# Fitting a minibinder to Shigella flexneri DsbA

The binder covers a surface of DsbA where an active-site helix meets several loops and a hydrophobic groove. This target, the thiol:disulfide interchange protein of Shigella flexneri, introduces disulfide bonds into exported proteins.

Target sequence: AQYEDGKQYTTLEKPVAGAPQVLEFFSFFCPHCYQFEEVLHISDNVKKKLPEGVKMTKYHVNFMGGDLGKDLTQAWAVAMALGVEDKVTVPLFEGVQKTQTIRSASDIRDVFINAGIKGEEYDAAWNSFVVKSLVAQQEKAAADVQLRGVPAMFVNGKYQLNPQGMDTSNMDVFVQQYADTVKYLSEEK

Starting binder, 86 residues: RILEDVRGTISVSERGRENIVYAYRDFIERYLHLFEDNYILGMIEYDEDTNSSISLIANGEYTYTVRLRIDDDGRLHYRVRKTRRN

Here is the predicted structure of the unmutated complex.
């Protein structure tokens, strides 16, 4: 068959009920996640192949970067709560990895301010119950799949993308195969 | 079909000792020269208990398995296994 368990994807032994349809995990510290975002544009290419009504969810993980990694999970929750993911994704990646100017929670906050979010609004969100709930949701989702590495993508709480089983000879081929695999899995029961 | 299995120990910067991800980035850029090539960077697994990582990097011909660990003295222990794809 064109798509096989153990090739382009693996099947979770313990499916996660109620999981988001297409769930992506990343860390701003992860160089491989940086490539997925800024070079390969995986999320955008996957989105282009999915039906309009299929929701993509993207969660940050705690296990890279120590305390600052946990701060970034909370900052990502702020971004989700305010709907400003698109404004802060690139500057956060570049601040952590390219310029390496993000060294503290205050530096993370500065990225949001520079992106046009008012400091008072950021601080209120940071301390809000909504953000605490979103942090817990990110942590629970990662725990539910026993996540140990990023980048990772899961479909319907049943399948995990397996880029090792894809054609890595060319970036464009890889990205299209990746996106096609997600589309295929989204149509599986 | 292991083509190369290289191990070593190097000193890392203070920043790399504080956060293994910076040590990893420096390692693949400096010692493997992979960062600006046409490679697909796979998954990175990190184990906080052992301060270690395992990562996979691939192109059309080769897969590199990169294992790093930072010991209590702040030294980086590495192992790079190069295998042929297909």
């Amino acid at each position: 068959a064109q798509y096989e368990d153990g090739k382009q994807y693996t099947t979770l032994e313990k499916p996660v009920a109620g999981a988001p349809q297409v769930l992506e995990f990343f860390s701003f510290f992860c160089p491989h996640c940086y490539q997925f975002e800024e070079v390969l544009h995986i999320s955008d290419n996957v989105k282009k192949k999915l039906p309009e009504g299929v929701k993509m969810t993207k969660y940050h993980v705690n296990f890279m970067g120590g305390d600052l990694g946990k701060d970034l999970t909370q900052a990502w929750a702020v971004a989700m709560a305010l709907g400003v993911e698109d404004k802060v994704t690139v500057p956060l990646f570049e601040g952590v990895q390219k310029t390496q100017t993000i060294r503290s929670a205050s530096d993370i906050r500065d990225v949001f301010i520079n992106a046009g979010i008012k400091g008072e609004e950021y601080d209120a969100a940071w301390n809000s119950f909504v953000v605490k709930s979103l942090v817990a949701q990110q942590e629970k989702a990662a725990a539910d799949v026993q996540l140990r590495g990023v980048p990772a993508m899961f479909v319907n709480g049943k399948y995990q993308l397996n880029p090792q089983g894809m054609d890595t000879s060319n970036m464009d081929v890889f990205v299209q195969q990746y996106a096609d695999t997600v589309k295929y899995l989204s149509e599986e029961k | 079909r292991i083509l190369e299995d290289v191990r070593g120990t190097i000193s890392v910067s203070e920043r790399g000792r504080e956060n293994i991800v910076y040590a990893y980035r420096d390692f693949i850029e400096r010692y493997l020269h992979l960062f600006e090539d046409n490679y697909i960077l796979g998954m990175i697994e990190y184990d906080e208990d052992t301060n270690s990582s395992i990562s996979l990097i691939a192109n059309g011909e080769y897969t590199y398995t990169v294992r790093l660990r930072i010991d209590d003295d702040g030294r980086l222990h590495y192992r790079v296994r190069k295998t042929r794809r297909n």

Every structure and binding verdict here comes from computation rather than experiment. Each mutant is made from, and compared with, the working design, meaning the best so far.

## The helix and sheet contacts

Mutant 1. Binder Tyr22, in helix 2, rests against target Phe29 and Gln100 and hydrogen-bonds to the Val96 backbone. Is Y22N predicted to be better, worse or tied?

Result: Probably worse. Asn22 makes no lasting target contact, and binder Arg15 loses its hydrogen bond to target Gln100. Asparagine may be too short to replace the ring.

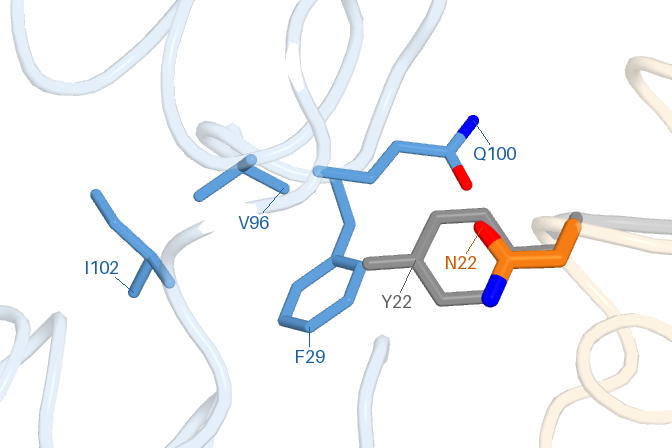
Y22N beside target Phe29, Val96 and Gln100, with the old side chain gray, the new one orange and target residues blue. These views use one predicted model apiece and draw its polar contacts as dashes; the text follows the consensus of the predictions, so the two can differ.

Mutant 2. Binder Tyr22 contacts target Phe29, Val96 and Gln100, binder Asn38 grazes target Met171, and binder Glu45 lies against target Arg148 and Gly149. Do Y22W, N38M and E45L together improve predicted binding?

Result: No, it is about the same. Trp22 covers the tyrosine's partners plus target Gln97, Leu45 keeps the glutamate's neighbours, and Met38 has no stable contact. Another aromatic ring seems acceptable at 22, though opposing effects could cancel.

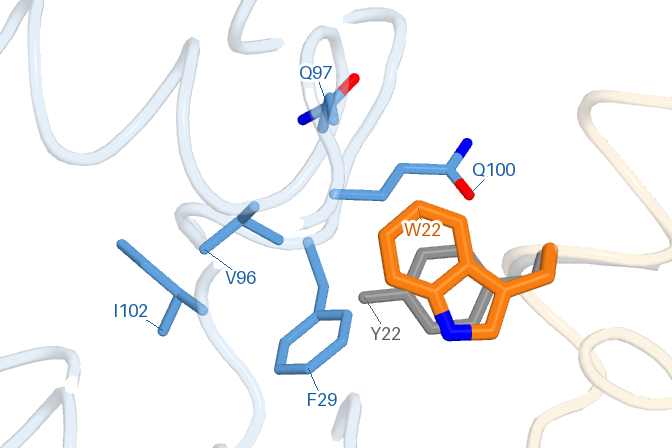
Y22W with target Phe29, Val96, Gln97 and Gln100.

Mutant 3. The backbone of binder Asn59, in strand 3, hydrogen-bonds to target Thr168. True or false: N59R costs some predicted binding.

Result: False; modelled binding is retained. Arg59 has no steady partner on the target, suggesting that this bond is dispensable.

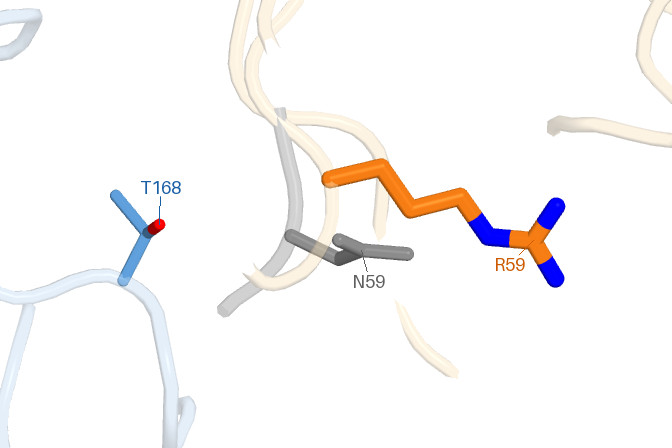
N59R beside target Thr168.

Mutant 4. Binder Val21 touches target Phe29 and Met64, and binder Ala58 touches target Thr168. Binder Ile44, in strand 2, meets target Cys30, Pro31, His32 and Met64 and pairs backbones with Val150. How do V21F, I44L and A58L affect complex formation?

Result: It is predicted to be favoured, and all three are carried forward. Phe21 keeps the valine's partners, Leu44 retains target His32, Met64 and the backbone pairing, and Leu58 additionally reaches target Pro163 and Gln164. Larger hydrophobic side chains may fill the interface better, but no single mutation can take the credit.

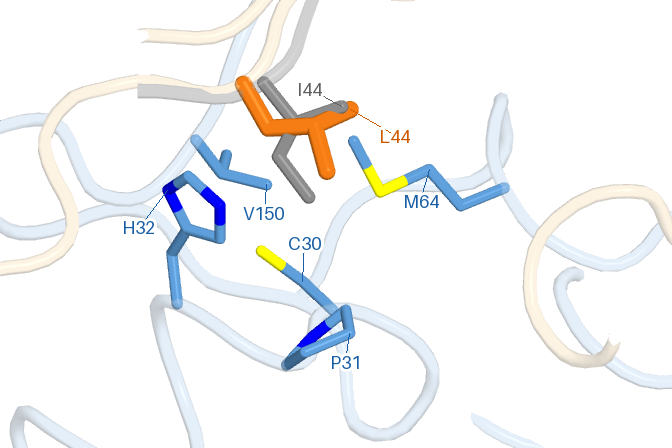
I44L among target Cys30, Pro31, His32, Met64 and Val150.

Mutant 5. Binder Ile28, in helix 2, makes no consistent target contact. Would I28L be expected to raise or lower binding?

Result: Raise it, by prediction, so it joins the working design. Leu28 reaches target Pro31, and binder Gly60 gains a backbone hydrogen bond with target Thr168. Branching farther from the backbone probably lets the side chain meet the nonpolar proline ring.

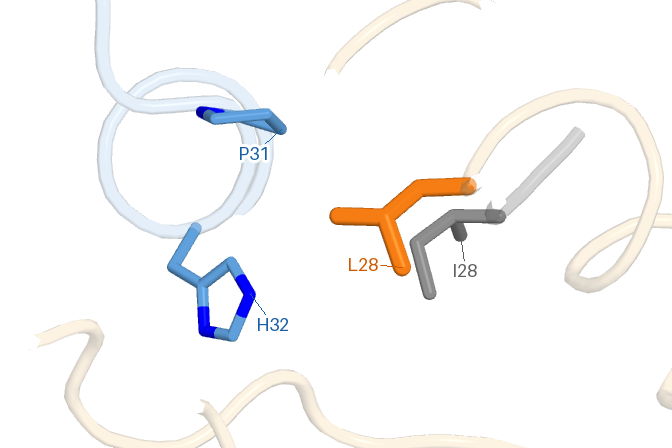
I28L near target Pro31 and His32.

## The hydrophobic groove

Mutant 6. Binder Ile40, in strand 2, nestles among target Leu40, Thr168, Met171 and Phe174. Which prediction fits I40F: better, worse or tie?

Result: Worse. Phe40 leaves those partners and only brushes target His32 and Gln35, while binder Tyr39 and Leu41 lose their backbone hydrogen bonds to Gln35. The ring seems to fit poorly and displace the strand.

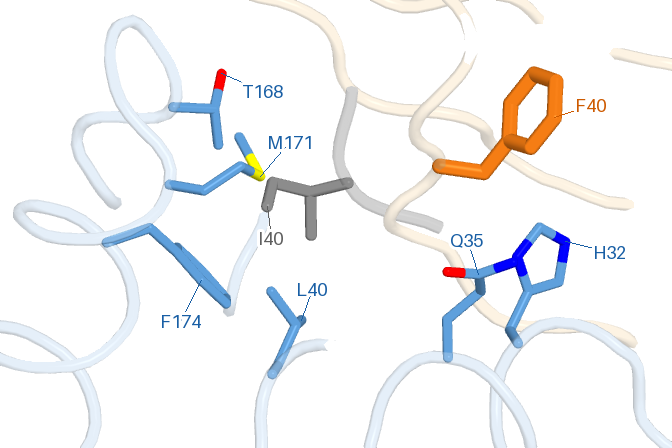
I40F with target His32, Gln35, Leu40, Thr168, Met171 and Phe174.

Mutant 7. Binder Ile40 occupies that same hydrophobic patch. Does I40L improve predicted binding?

Result: No, it is roughly level. The pose shifts: the new leucine lies against target Gln35, and binder Leu41 takes over target Thr168 and Met171, which may compensate. Ile40 stays.

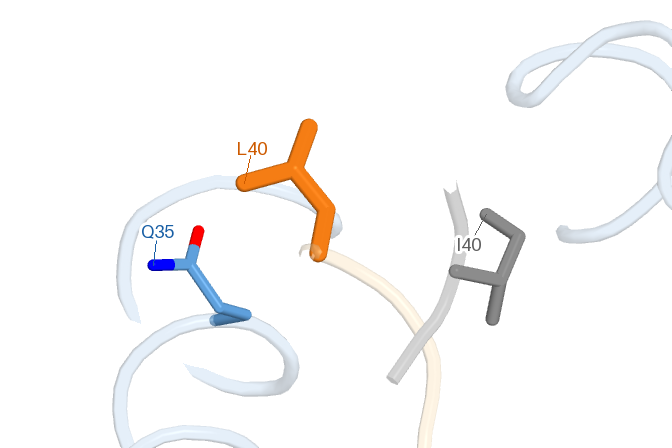
I40L near target Gln35, with the old binder laid onto the new pose.

## The flanking loops and helices

Mutant 8. In strand 3, binder Leu56 leans on target Gln164, and binder Asn59 now just skims target Thr168. True or false: L56V with N59R weakens predicted binding.

Result: False; computed binding improves, and both are kept. Val56 and Arg59 touch the same residues as their predecessors, so the contacts do not explain the gain.

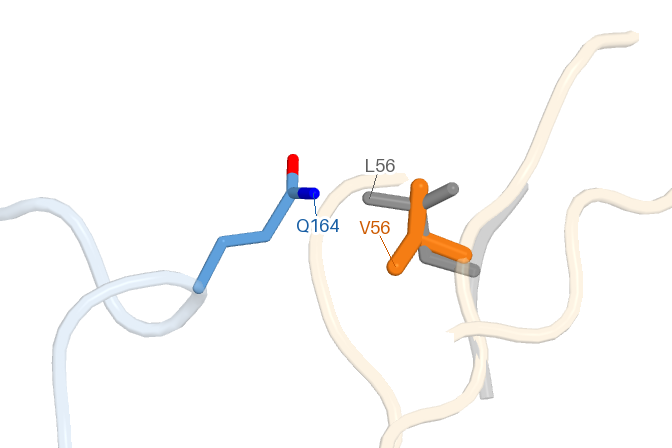
L56V beside target Gln164.

Mutant 9. Binder Tyr22 now rests on target Gln100, and binder Val56 on target Gln164. What do Y22R and V56K do to complex formation?

Result: It is predicted to be disfavoured. Arg22 adds a hydrogen bond to the target's Ile102 backbone and Lys56 to Gln164, but binder Arg25 and Gly60 lose bonds to the target backbone. The new bonds may not repay those losses and the cost of desolvating charges; neither mutation is isolated.

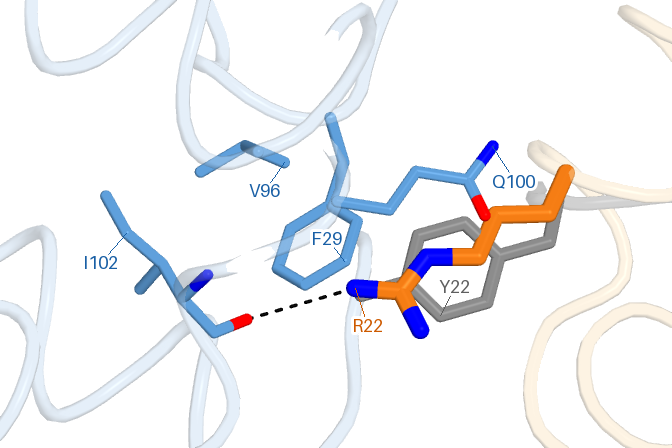
Y22R with target Phe29, Val96, Gln100 and Ile102.

Mutant 10. Binder Arg25 hydrogen-bonds to target Gln97, binder Val56 contacts target Gln164, and binder Arg59 grazes target Thr168. Would R25N, V56N and R59Y together raise or lower expected binding?

Result: Neither; it is predicted to stay about level. All three new residues touch the target only lightly. Fresh contacts from binder Asn38 to target Asn170 and Met171 may offset the losses.

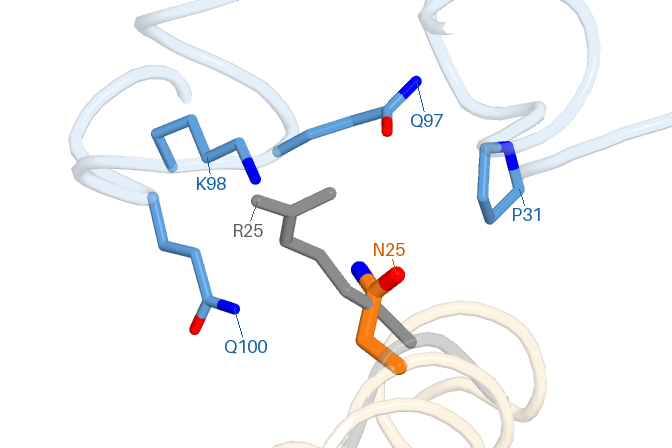
R25N near target Pro31, Gln97, Lys98 and Gln100.

Mutant 11. Binder Leu28 sits on target Pro31, and the backbone of binder Tyr39, in a loop, hydrogen-bonds to target Gln35. Is L28V with Y39Q predicted to be better, worse or tied?

Result: Worse. Val28 loses Pro31, Gln39 merely brushes target Gln35 and Val39, and binder Arg25 loses its bonds to target Gln97. Valine, like isoleucine, may lack leucine's reach, although Y39Q could also be responsible.

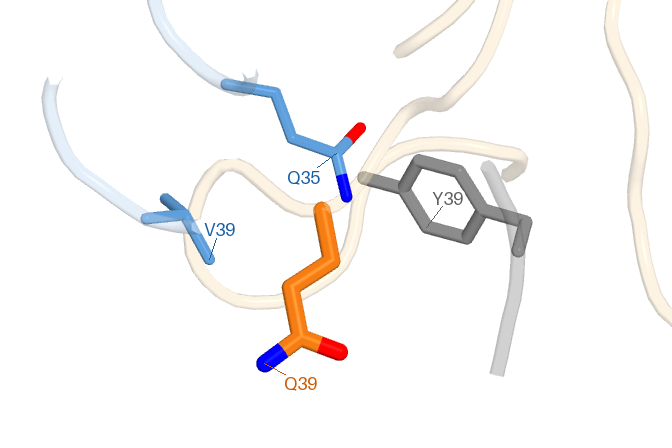
Y39Q near target Gln35 and Val39, with the old binder laid onto the new pose.

## Strand 2 and the active-site surroundings

Mutant 12. Binder Ile40 fills the groove, binder Met43 lies on target Gly149 and Val150, and binder Val56 meets target Gln164. Do I40V, M43Q and V56L improve predicted binding?

Result: No, it is much the same. Val40 keeps only target Thr168 and Phe174, Gln43 adds a hydrogen bond to the Gly149 backbone, and Leu56 still meets Gln164. The added bond may balance the reduced packing.

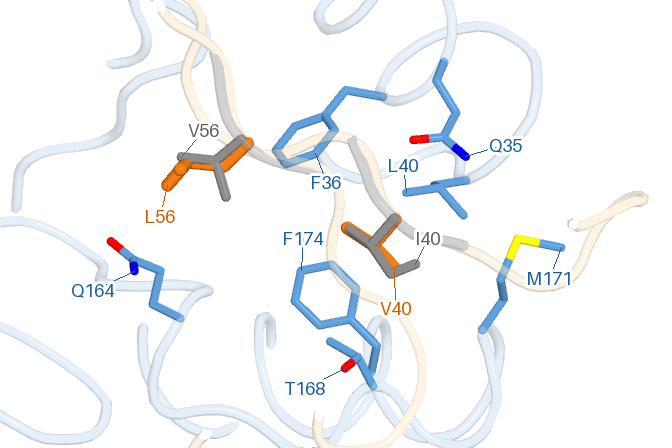
I40V and V56L with target Leu40, Gln164, Thr168, Met171 and Phe174.

Mutant 13. Binder Glu45 contacts target Arg148 and Gly149, while binder Val56 contacts target Gln164. True or false: E45Q with V56H sacrifices predicted binding.

Result: False; modelled binding holds about steady, and the working design stands. Both new residues keep their predecessors' partners, suggesting that a negative charge beside Arg148 is unnecessary.

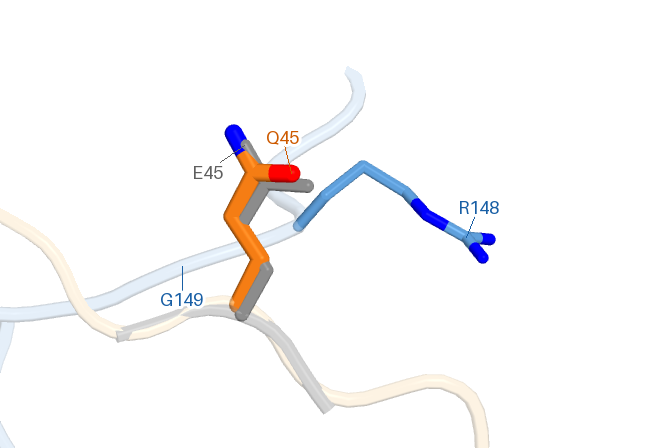
E45Q beside target Arg148 and Gly149.

Mutant 14. Next to binder Ile40 in the groove, binder Leu41 touches target His32 and Gln35, its backbone hydrogen-bonding to the latter. How do I40L and L41Y affect complex formation?

Result: It is predicted to be disfavoured. The new leucine meets target Thr168, Asn170 and Met171, Tyr41 turns to target Phe36, Pro163 and Phe174, and binder Gly42 loses its bond to target His32. Because I40L alone ties in an earlier design, the bulky tyrosine is the likelier cause.

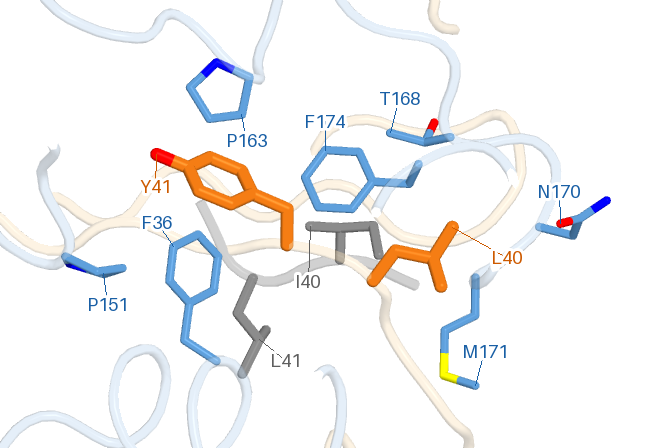
I40L and L41Y among target Phe36, Pro163, Thr168, Met171 and Phe174.

Mutant 15. Binder Phe21, in helix 2, presses against target Phe29 and Met64. Would F21W be expected to raise or lower binding?

Result: Lower it, by prediction. Trp21 keeps those partners, but binder Arg15 loses its hydrogen bond to target Gln100, and binder Arg25 loses part of its hold on target Gln97. The larger ring may nudge the helix out of place.

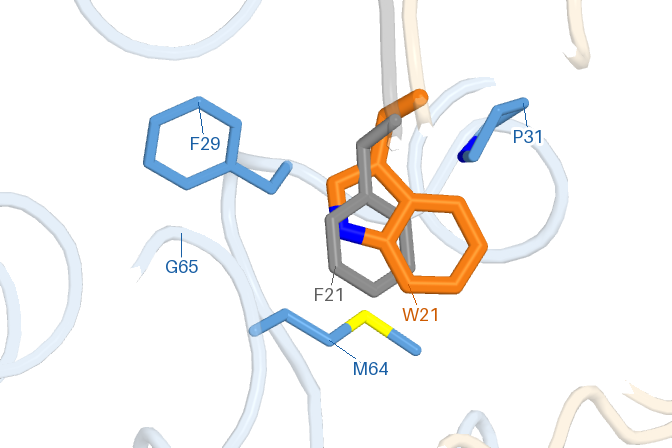
F21W with target Phe29, Pro31, Met64 and Gly65.

## The whole interface

The best design is mutant 8, which carries V21F, I28L, I44L, L56V, A58L and N59R. It is predicted to bind far better than the start, with a confidently modelled interface.

Final binder: RILEDVRGTISVSERGRENIFYAYRDFLERYLHLFEDNYILGMLEYDEDTNSSISVILRGEYTYTVRLRIDDDGRLHYRVRKTRRN

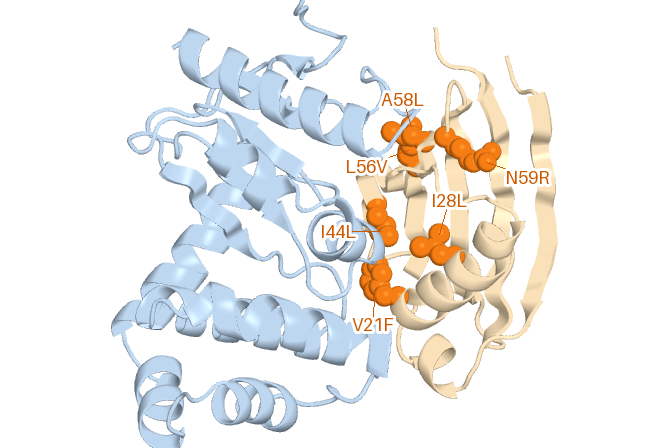
The final complex, with the target pale blue, the binder pale orange and side chains that differ from the start as orange spheres.

The predictions favour a binder whose backbone hydrogen-bonds along the target: positions 39 and 41 to target Gln35, 42 to His32, and 44 to Val150. They favour aliphatic side chains on that stretch, with binder Ile40 in the groove and Leu41 and Leu44 against target His32. On helix 2, they favour leucine at 28 for target Pro31, phenylalanine at 21 for target Phe29 and Met64, and probably an aromatic ring at 22. Binder Leu58 covers target Pro163, Gln164 and Thr168, though its benefit, like that of Phe21 and Leu44, is seen only in combination.

Binder positions 25, 43, 45, 56 and 59 appear more tolerant. The predictions argue against phenylalanine at 40, tryptophan at 21 and probably asparagine at 22. Tyrosine at 41 and the pairs Y22R with V56K and L28V with Y39Q also look worth avoiding, since the mutants that carry them give up hydrogen bonds elsewhere in the modelled interface.